Mutating a nanobody against a DUF4279 domain-containing protein

The target is a DUF4279 domain-containing protein from Cystobacterineae.

Target sequence: MTHFLNIDLELRGTTGVRELVQALEPSMLVLRVTDTEASLEHREQPQSVEEGLHWLVQVVENLPAEARRHWDACEARTMDVGIQADSQPLATLFPVSRDAMAALLRIGAELLFTVYAPITDRPTRFDGKGA

Starting nanobody, numbered sequentially along the chain: QVQLQESGGGLVQAGGSLRLSCAASGISISGLVIAWYRQTPGKQRERIAIIFRHGSTDYVDSVKGRFTISRDDAKNTMYLQMNSLIPEDTAVYYCNLQKRVDYTVTDFWGRGTQVTVSS

A model of the two together, with the target as the first chain:
Amino acid sequence: MTHFLNIDLELRGTTGVRELVQALEPSMLVLRVTDTEASLEHREQPQSVEEGLHWLVQVVENLPAEARRHWDACEARTMDVGIQADSQPLATLFPVSRDAMAALLRIGAELLFTVYAPITDRPTRFDGKGA
Amino acid sequence: QVQLQESGGGLVQAGGSLRLSCAASGISISGLVIAWYRQTPGKQRERIAIIFRHGSTDYVDSVKGRFTISRDDAKNTMYLQMNSLIPEDTAVYYCNLQKRVDYTVTDFWGRGTQVTVSS
């Protein structure tokens, strides 16, 4: 079944990335960090794209002022929504409300969808495009 | 230089087990998406197992319950435990690692290891 996986917070910057990650760590699982890049997820598993986006925006908006300056200084700040595609159902909806879009804009974040191709080891008439 | 090296393939009788390993060098696998693929002659390479960045796993139906993907980030190594093997599992098995920076995706592949399941 086509389904939502999670939202990865992807960061790239020239300075302050490690300090920012340290401030995010109480609320976030750190998947990878370097001097210039980081990937994180919320410690809790969201049940929807909408919920996950709001949780991540809240984490950023609750940052102390110094950490928020590091967030604002990043060159890229991306909410990467992961989706596993499947041949069923024919359509699956992942709504993002006006409120969620406004929340992303308040923190200068971009939205990205990563769609993993369907698993197609069955002899079927449909080898669906999951990207 | 990023290199992925598979090991643990070979010849096994139906019903048997194998454990494939894939050692990475030149890149840390921590926080990256890892997968196993297999390819039979004349067919496209298919993804059979994946670990997503948040740690959940998925499998093609034909291997569910028989194969287990895992990782050991401290050893920079990923694994595929293959149980209850059948002749249809005969293929070259490849490990795969995806690195993402912004909107760029780079795939790294191992050279492959042959698994042959005799009836």

All structures and changes in binding described here are computed predictions, not laboratory measurements.

Trial 1 makes R53G and S56L in CDR2 of the starting design, our first baseline, and the modelled interface deteriorates. Binder R53 forms salt bridges with target D8 and E10 and a hydrogen bond with target S39, while binder S56 has no consistent contact. The variant cannot be placed reliably on the target. Removing a positive charge from an acidic patch is a likely cause, though neither mutation is tested alone.

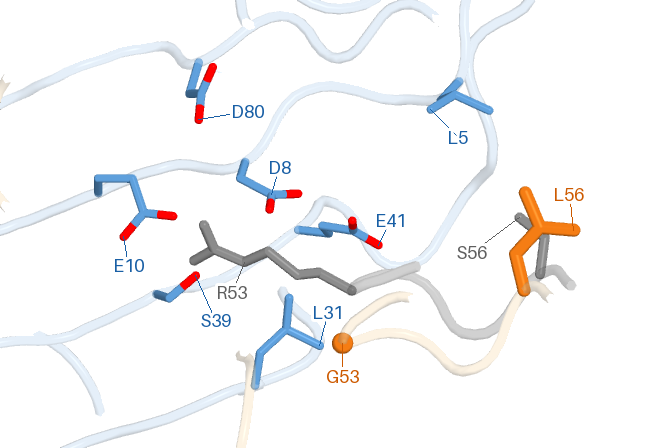
R53G and S56L near target D8, E10 and S39, with old side chains gray, new ones orange and target residues blue. In every panel, a dashed line is a polar contact in that particular model; the text counts only contacts that most of the models share.

Trial 2 pairs F52V with H54S, also in CDR2, and is predicted to diminish binding. In the baseline, binder F52 rests against target L5 and Y116, and binder H54 lies against target E41. No dependable arrangement emerges for the variant, perhaps because the smaller side chains cannot cover the same surface as the rings.

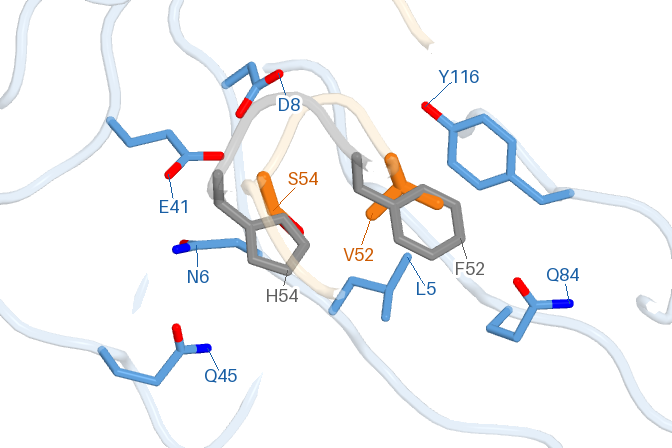
F52V and H54S with target L5, E41 and Y116.

Trial 3 introduces F52Y and R53K, and the modelled interface improves. Binder Y52 keeps the ring contacts with target L5 and Y116 and adds a hydrogen bond to target Q84. Binder K53 gives up the bond to target S39 but forms salt bridges with target D80 as well as D8 and E10. The backbone of binder S28 also gains a hydrogen bond to target R32. Each mutation preserves the old chemistry and finds a new partner, so either may help. This becomes the baseline.

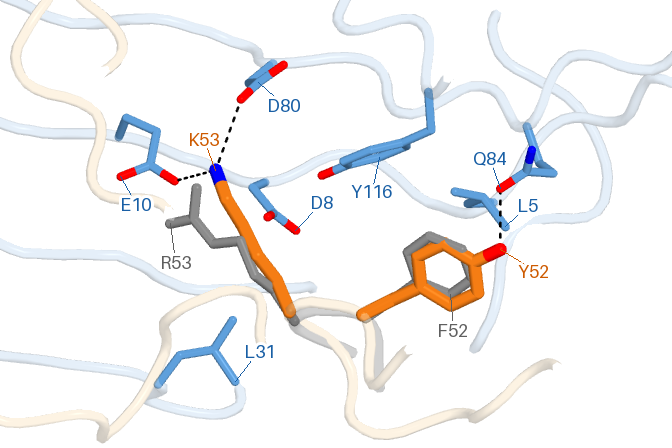
F52Y and R53K among target L5, D8, E10, D80, Q84 and Y116.

Trial 4, S30I with G31N in CDR1, is computed to be unfavorable. Binder N31 settles against target L31 and R32 and hydrogen-bonds to target S39, where glycine only grazed the surface. However, binder I30 lacks the hydrogen bonds that serine made with target L31 and R32, and the bond from binder S28 disappears too. New contacts at one position do not guarantee a net gain.

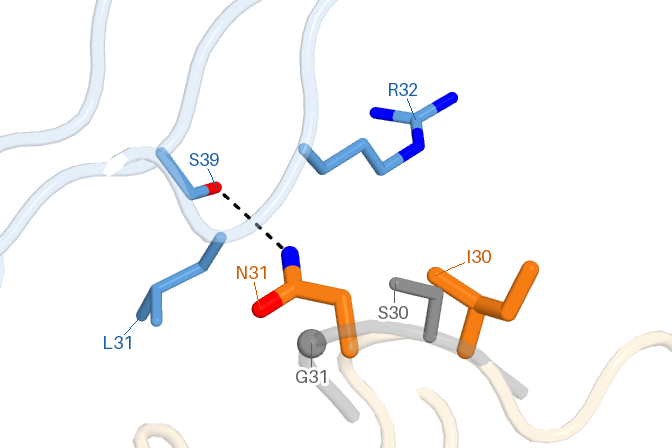
S30I and G31N beside target L31, R32 and S39.

In trial 5, L32G in CDR1 and D102E in CDR3 are predicted to be severely damaging. Binder L32 only brushes target R32, while binder D102 forms a salt bridge with target R12. The variant has no trustworthy placement. Glutamate retains the charge, so its extra length, or a loop loosened by glycine, may be responsible.

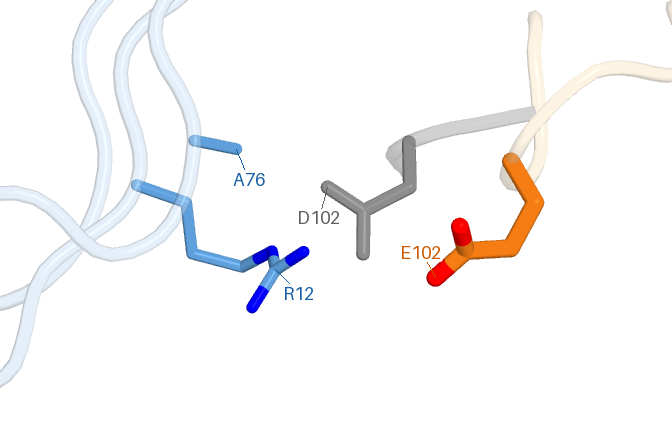
D102E with target R12 and A76.

Trial 6 combines I50E in CDR2 with D102G, and the modelled interface deteriorates sharply. The mutations put a charge where binder I50 lightly meets the hydrophobic target I119, and remove the acid that pairs with target R12. Both are plausible costs, but the resulting complex is too uncertain to inspect.

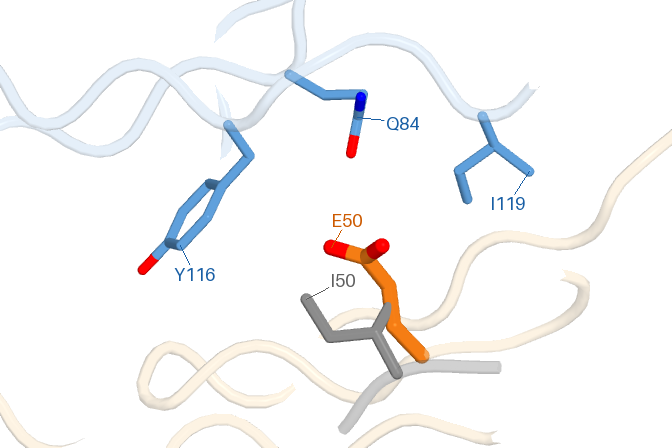
I50E near target Q84, Y116 and I119.

With G31R and Y52K, trial 7 is predicted to bind far more weakly. Lysine cannot reproduce the flat ring that binder Y52 presents to target L5 and Y116, and arginine at binder position 31 brings bulk and positive charge near target R32. These explanations are inferences from the baseline, since the variant finds no clear binding position.

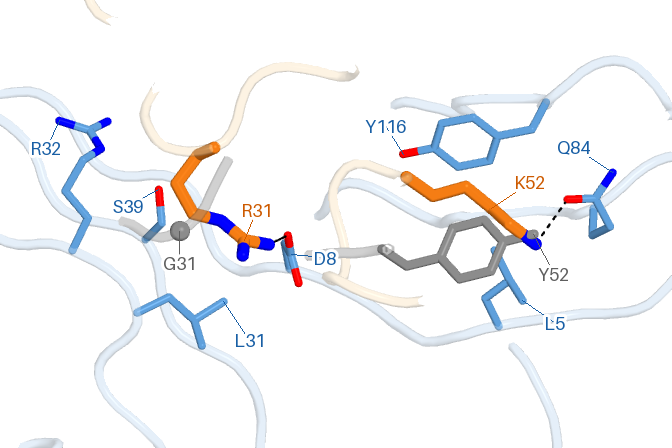
G31R and Y52K with target L5, L31, R32 and Y116.

Trial 8 makes G31S and the CDR2 mutation Y59N, a pair predicted to be damaging. Binder G31 only skims target L31 and R32, and binder Y59 scarcely reaches target I119, yet the variant cannot be docked with confidence. Such faint contacts do not explain the result.

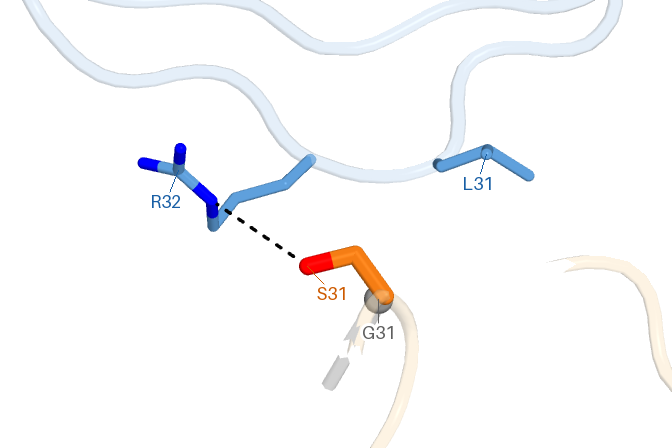
G31S next to target L31 and R32.

Trial 9, K53F together with R100L in CDR3, is computed to be strongly unfavorable. Binder K53 pairs with target D8, E10 and D80, while binder R100 also pairs with target D80 and lies across target L112 and T114. The variant's placement is unresolved. Hydrophobic replacements presumably leave the target's acidic cluster without compensating charges.

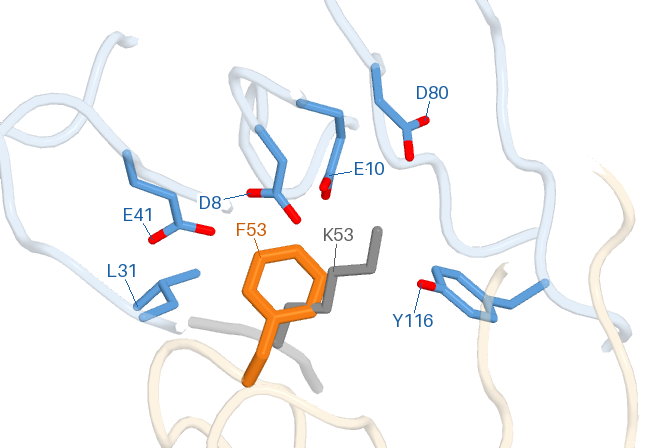
K53F, with the variant laid onto the earlier design's pose, near target D8, E10 and D80.

Trial 10 introduces Y52G and Y59F and is predicted to diminish binding greatly. Glycine removes the whole side chain that contacts target L5, Y116 and Q84, whereas Y59F removes only a hydroxyl from a marginal contact. The lost ring is the likelier cause, although there is no reliable complex to check.

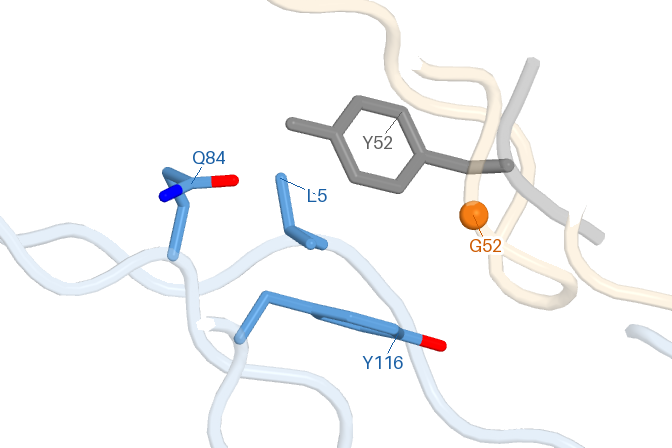
Y52G with target L5, Q84 and Y116.

In trial 11, D58N in CDR2 and V101R in CDR3 are predicted to boost binding. Binder N58 sits against target I119 as the aspartate did. Binder R101 exchanges a light touch on target E37 for a position near target R12, where like charges would ordinarily repel. Elsewhere, binder I50 now meets target Y116, and the backbone of binder D61 hydrogen-bonds to target D121. The benefit may therefore be indirect. Both mutations enter the baseline.

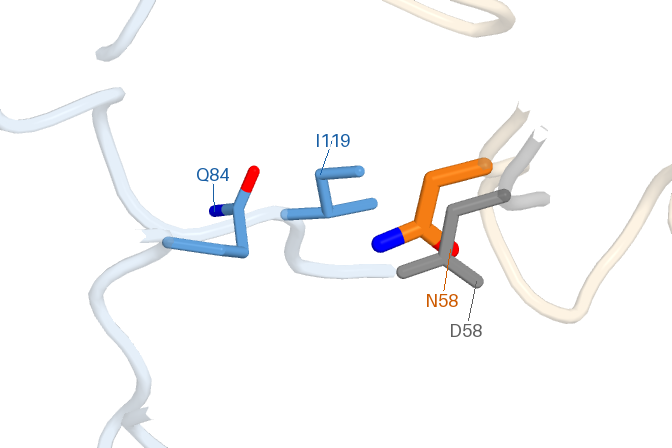
D58N beside target Q84 and I119.

Trial 12 makes S28N in CDR1 and D102N, and the modelled interface deteriorates greatly. Binder S28 contacts target R32 through its backbone, which asparagine could in principle preserve. D102N keeps nearly the same shape but removes the charge facing target R12. With no credible placement for the variant, losing that salt bridge is a reasonable but unproven explanation.

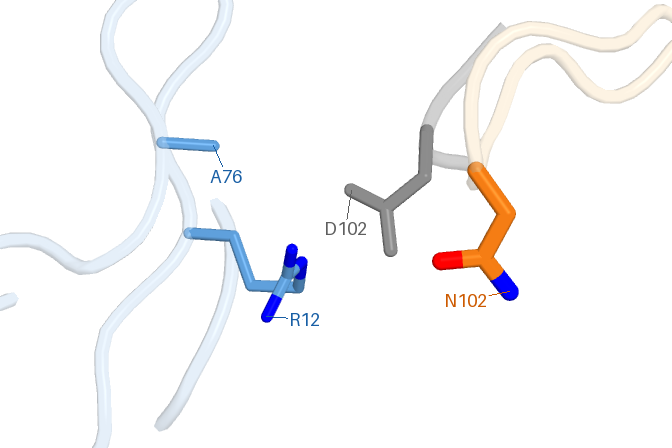
D102N, with the variant superimposed on the earlier design's pose, near target R12 and A76.

Trial 13 pairs G31S with Y52F and is predicted to be highly damaging. Phenylalanine lacks the hydroxyl that can bond to target Q84, and serine adds a side chain close to target L31 and R32. As in trial 8, a variant carrying G31S has no well-defined binding position, suggesting that the loop may depend on glycine's small size or flexibility.

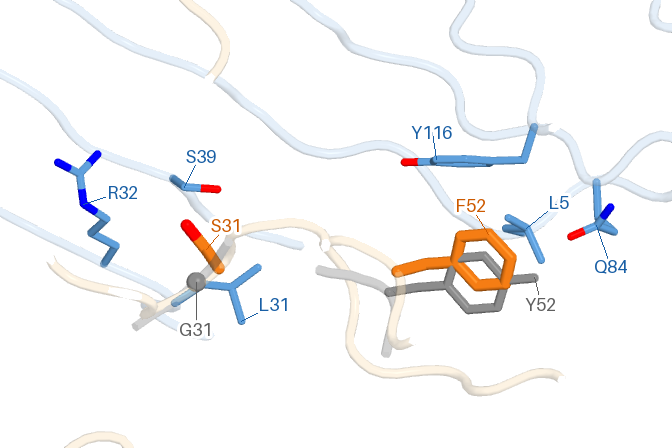
G31S and Y52F with target L31, R32, Q84 and Y116.

The variant in trial 14 carries R101Y and D102T and is predicted to bind more weakly. Binder Y101 removes the like charge beside target R12, but binder T102 replaces the salt bridge to that residue with glancing contacts. Binder R100 gains a hydrogen bond to target Y116, while binder H54 and Y103 lose their packing against target L5 and L112, respectively. The losses appear to outweigh any relief from repulsion.

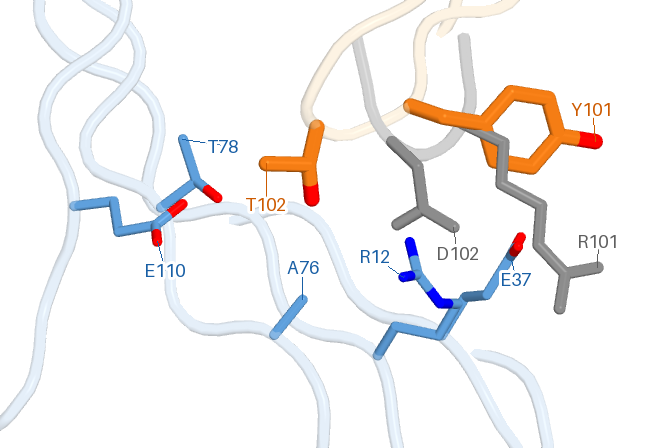
R101Y and D102T among target R12, E37, A76, T78 and E110.

Trial 15, Y52F with R101K, is computed to be unfavorable. Binder F52 still lies against target L5 and Y116, but the hydrogen bond to target Q84 is gone. Binder K101 hardly contacts target R12, and the backbones of binder S28 and S30 lose their bonds to target R32. This supports a role for the tyrosine hydroxyl without isolating it.

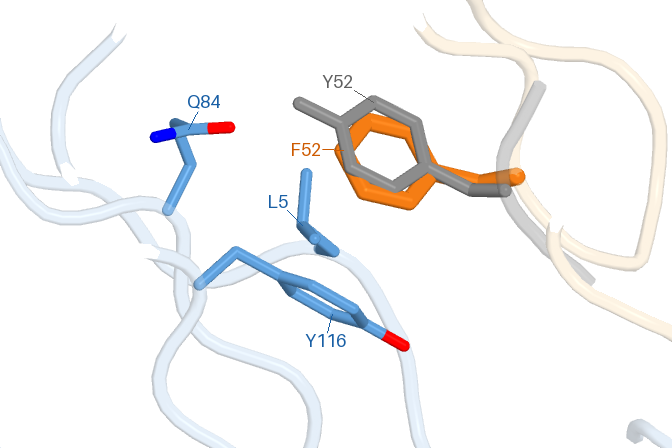
Y52F beside target L5, Q84 and Y116.

Trial 16 applies Y52F and K53R, and the modelled interface deteriorates markedly. This reverses trial 3, withdrawing the side chains that added contacts to target Q84 and D80. The variant cannot be positioned reliably, although the starting design could be with these same residues, so their effect seems to depend on the surrounding sequence.

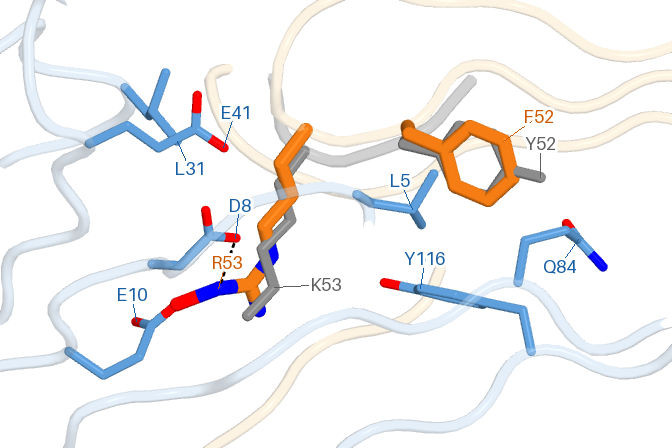
Y52F and K53R with target L5, D8, E10, Q84 and Y116.

In trial 17, S30A and L32R in CDR1 are predicted to be advantageous. Binder R32 packs against target R32, which the leucine only brushed. Arginines can stack their flat ends despite sharing a charge, and that may apply here. Meanwhile, binder A30 loses serine's hydrogen bonds to target L31 and R32, and the backbone bonds from binder S28 and D61 also go, so the contacts explain the gain only partly. The pair is carried forward.

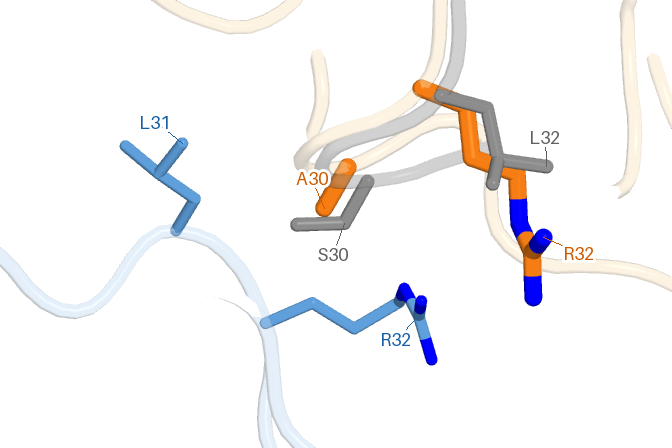
Binder mutations S30A and L32R facing target L31 and R32.

Trial 18 makes V105L and D107E in CDR3 and is computed to be favorable. Neither position contacts the target consistently before or after, and binder R101 loses some packing against target R12. The contacts do not account for this result, though an effect on loop shape is possible. Both mutations are kept.

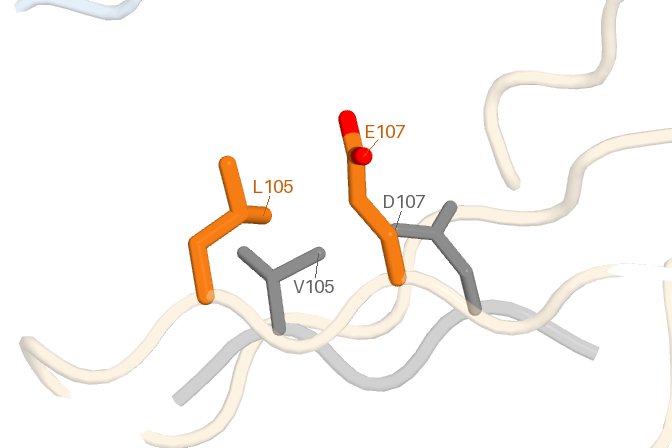
V105L and D107E, with no target residue close enough to be drawn.

The best design is that of trial 18, carrying S30A, L32R, F52Y, R53K, D58N, V101R, V105L and D107E. Its modelled interface is confidently placed and greatly improved over the start.

Final sequence: QVQLQESGGGLVQAGGSLRLSCAASGISIAGRVIAWYRQTPGKQRERIAIIYKHGSTNYVDSVKGRFTISRDDAKNTMYLQMNSLIPEDTAVYYCNLQKRRDYTLTEFWGRGTQVTVSS

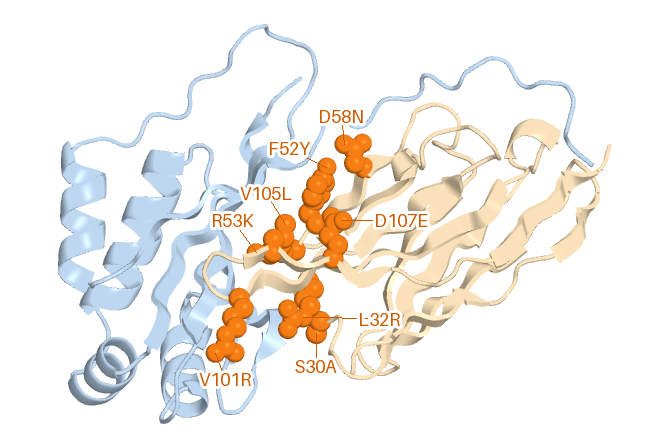
The whole final complex, with the target pale blue, the binder pale orange and side chains that differ from the start as orange spheres.

For this target, the predictions favor an aromatic ring with a hydroxyl at binder position 52, where tyrosine covers target L5 and Y116 and bonds to target Q84. They favor a positive side chain at 53, with lysine reaching target D8, E10 and D80, and aspartate at 102 opposite target R12. Since mutations always come in pairs here, these individual preferences remain inferences.

Around that core, the favored design places binder H54 against target E41, binder R100 against target E10 and L112, and binder Y103 in a hydrogen bond with target E110. In CDR1, binder A30 ends up with a backbone bond to target R32, alongside the packing from binder R32, and binder V33 meets target Y116. The nanobody's framework takes part too, with K43, R47, V60 and S62 engaging the target loop from A117 to T124.

The predictions argue against removing the ring or hydroxyl at binder position 52, putting uncharged residues opposite the acidic cluster, enlarging binder G31, or replacing binder D102, even with glutamate or asparagine. A nearby like charge is not enough reason to reject a mutation, since the favored design has arginines at 32 and 101 next to arginines of the target.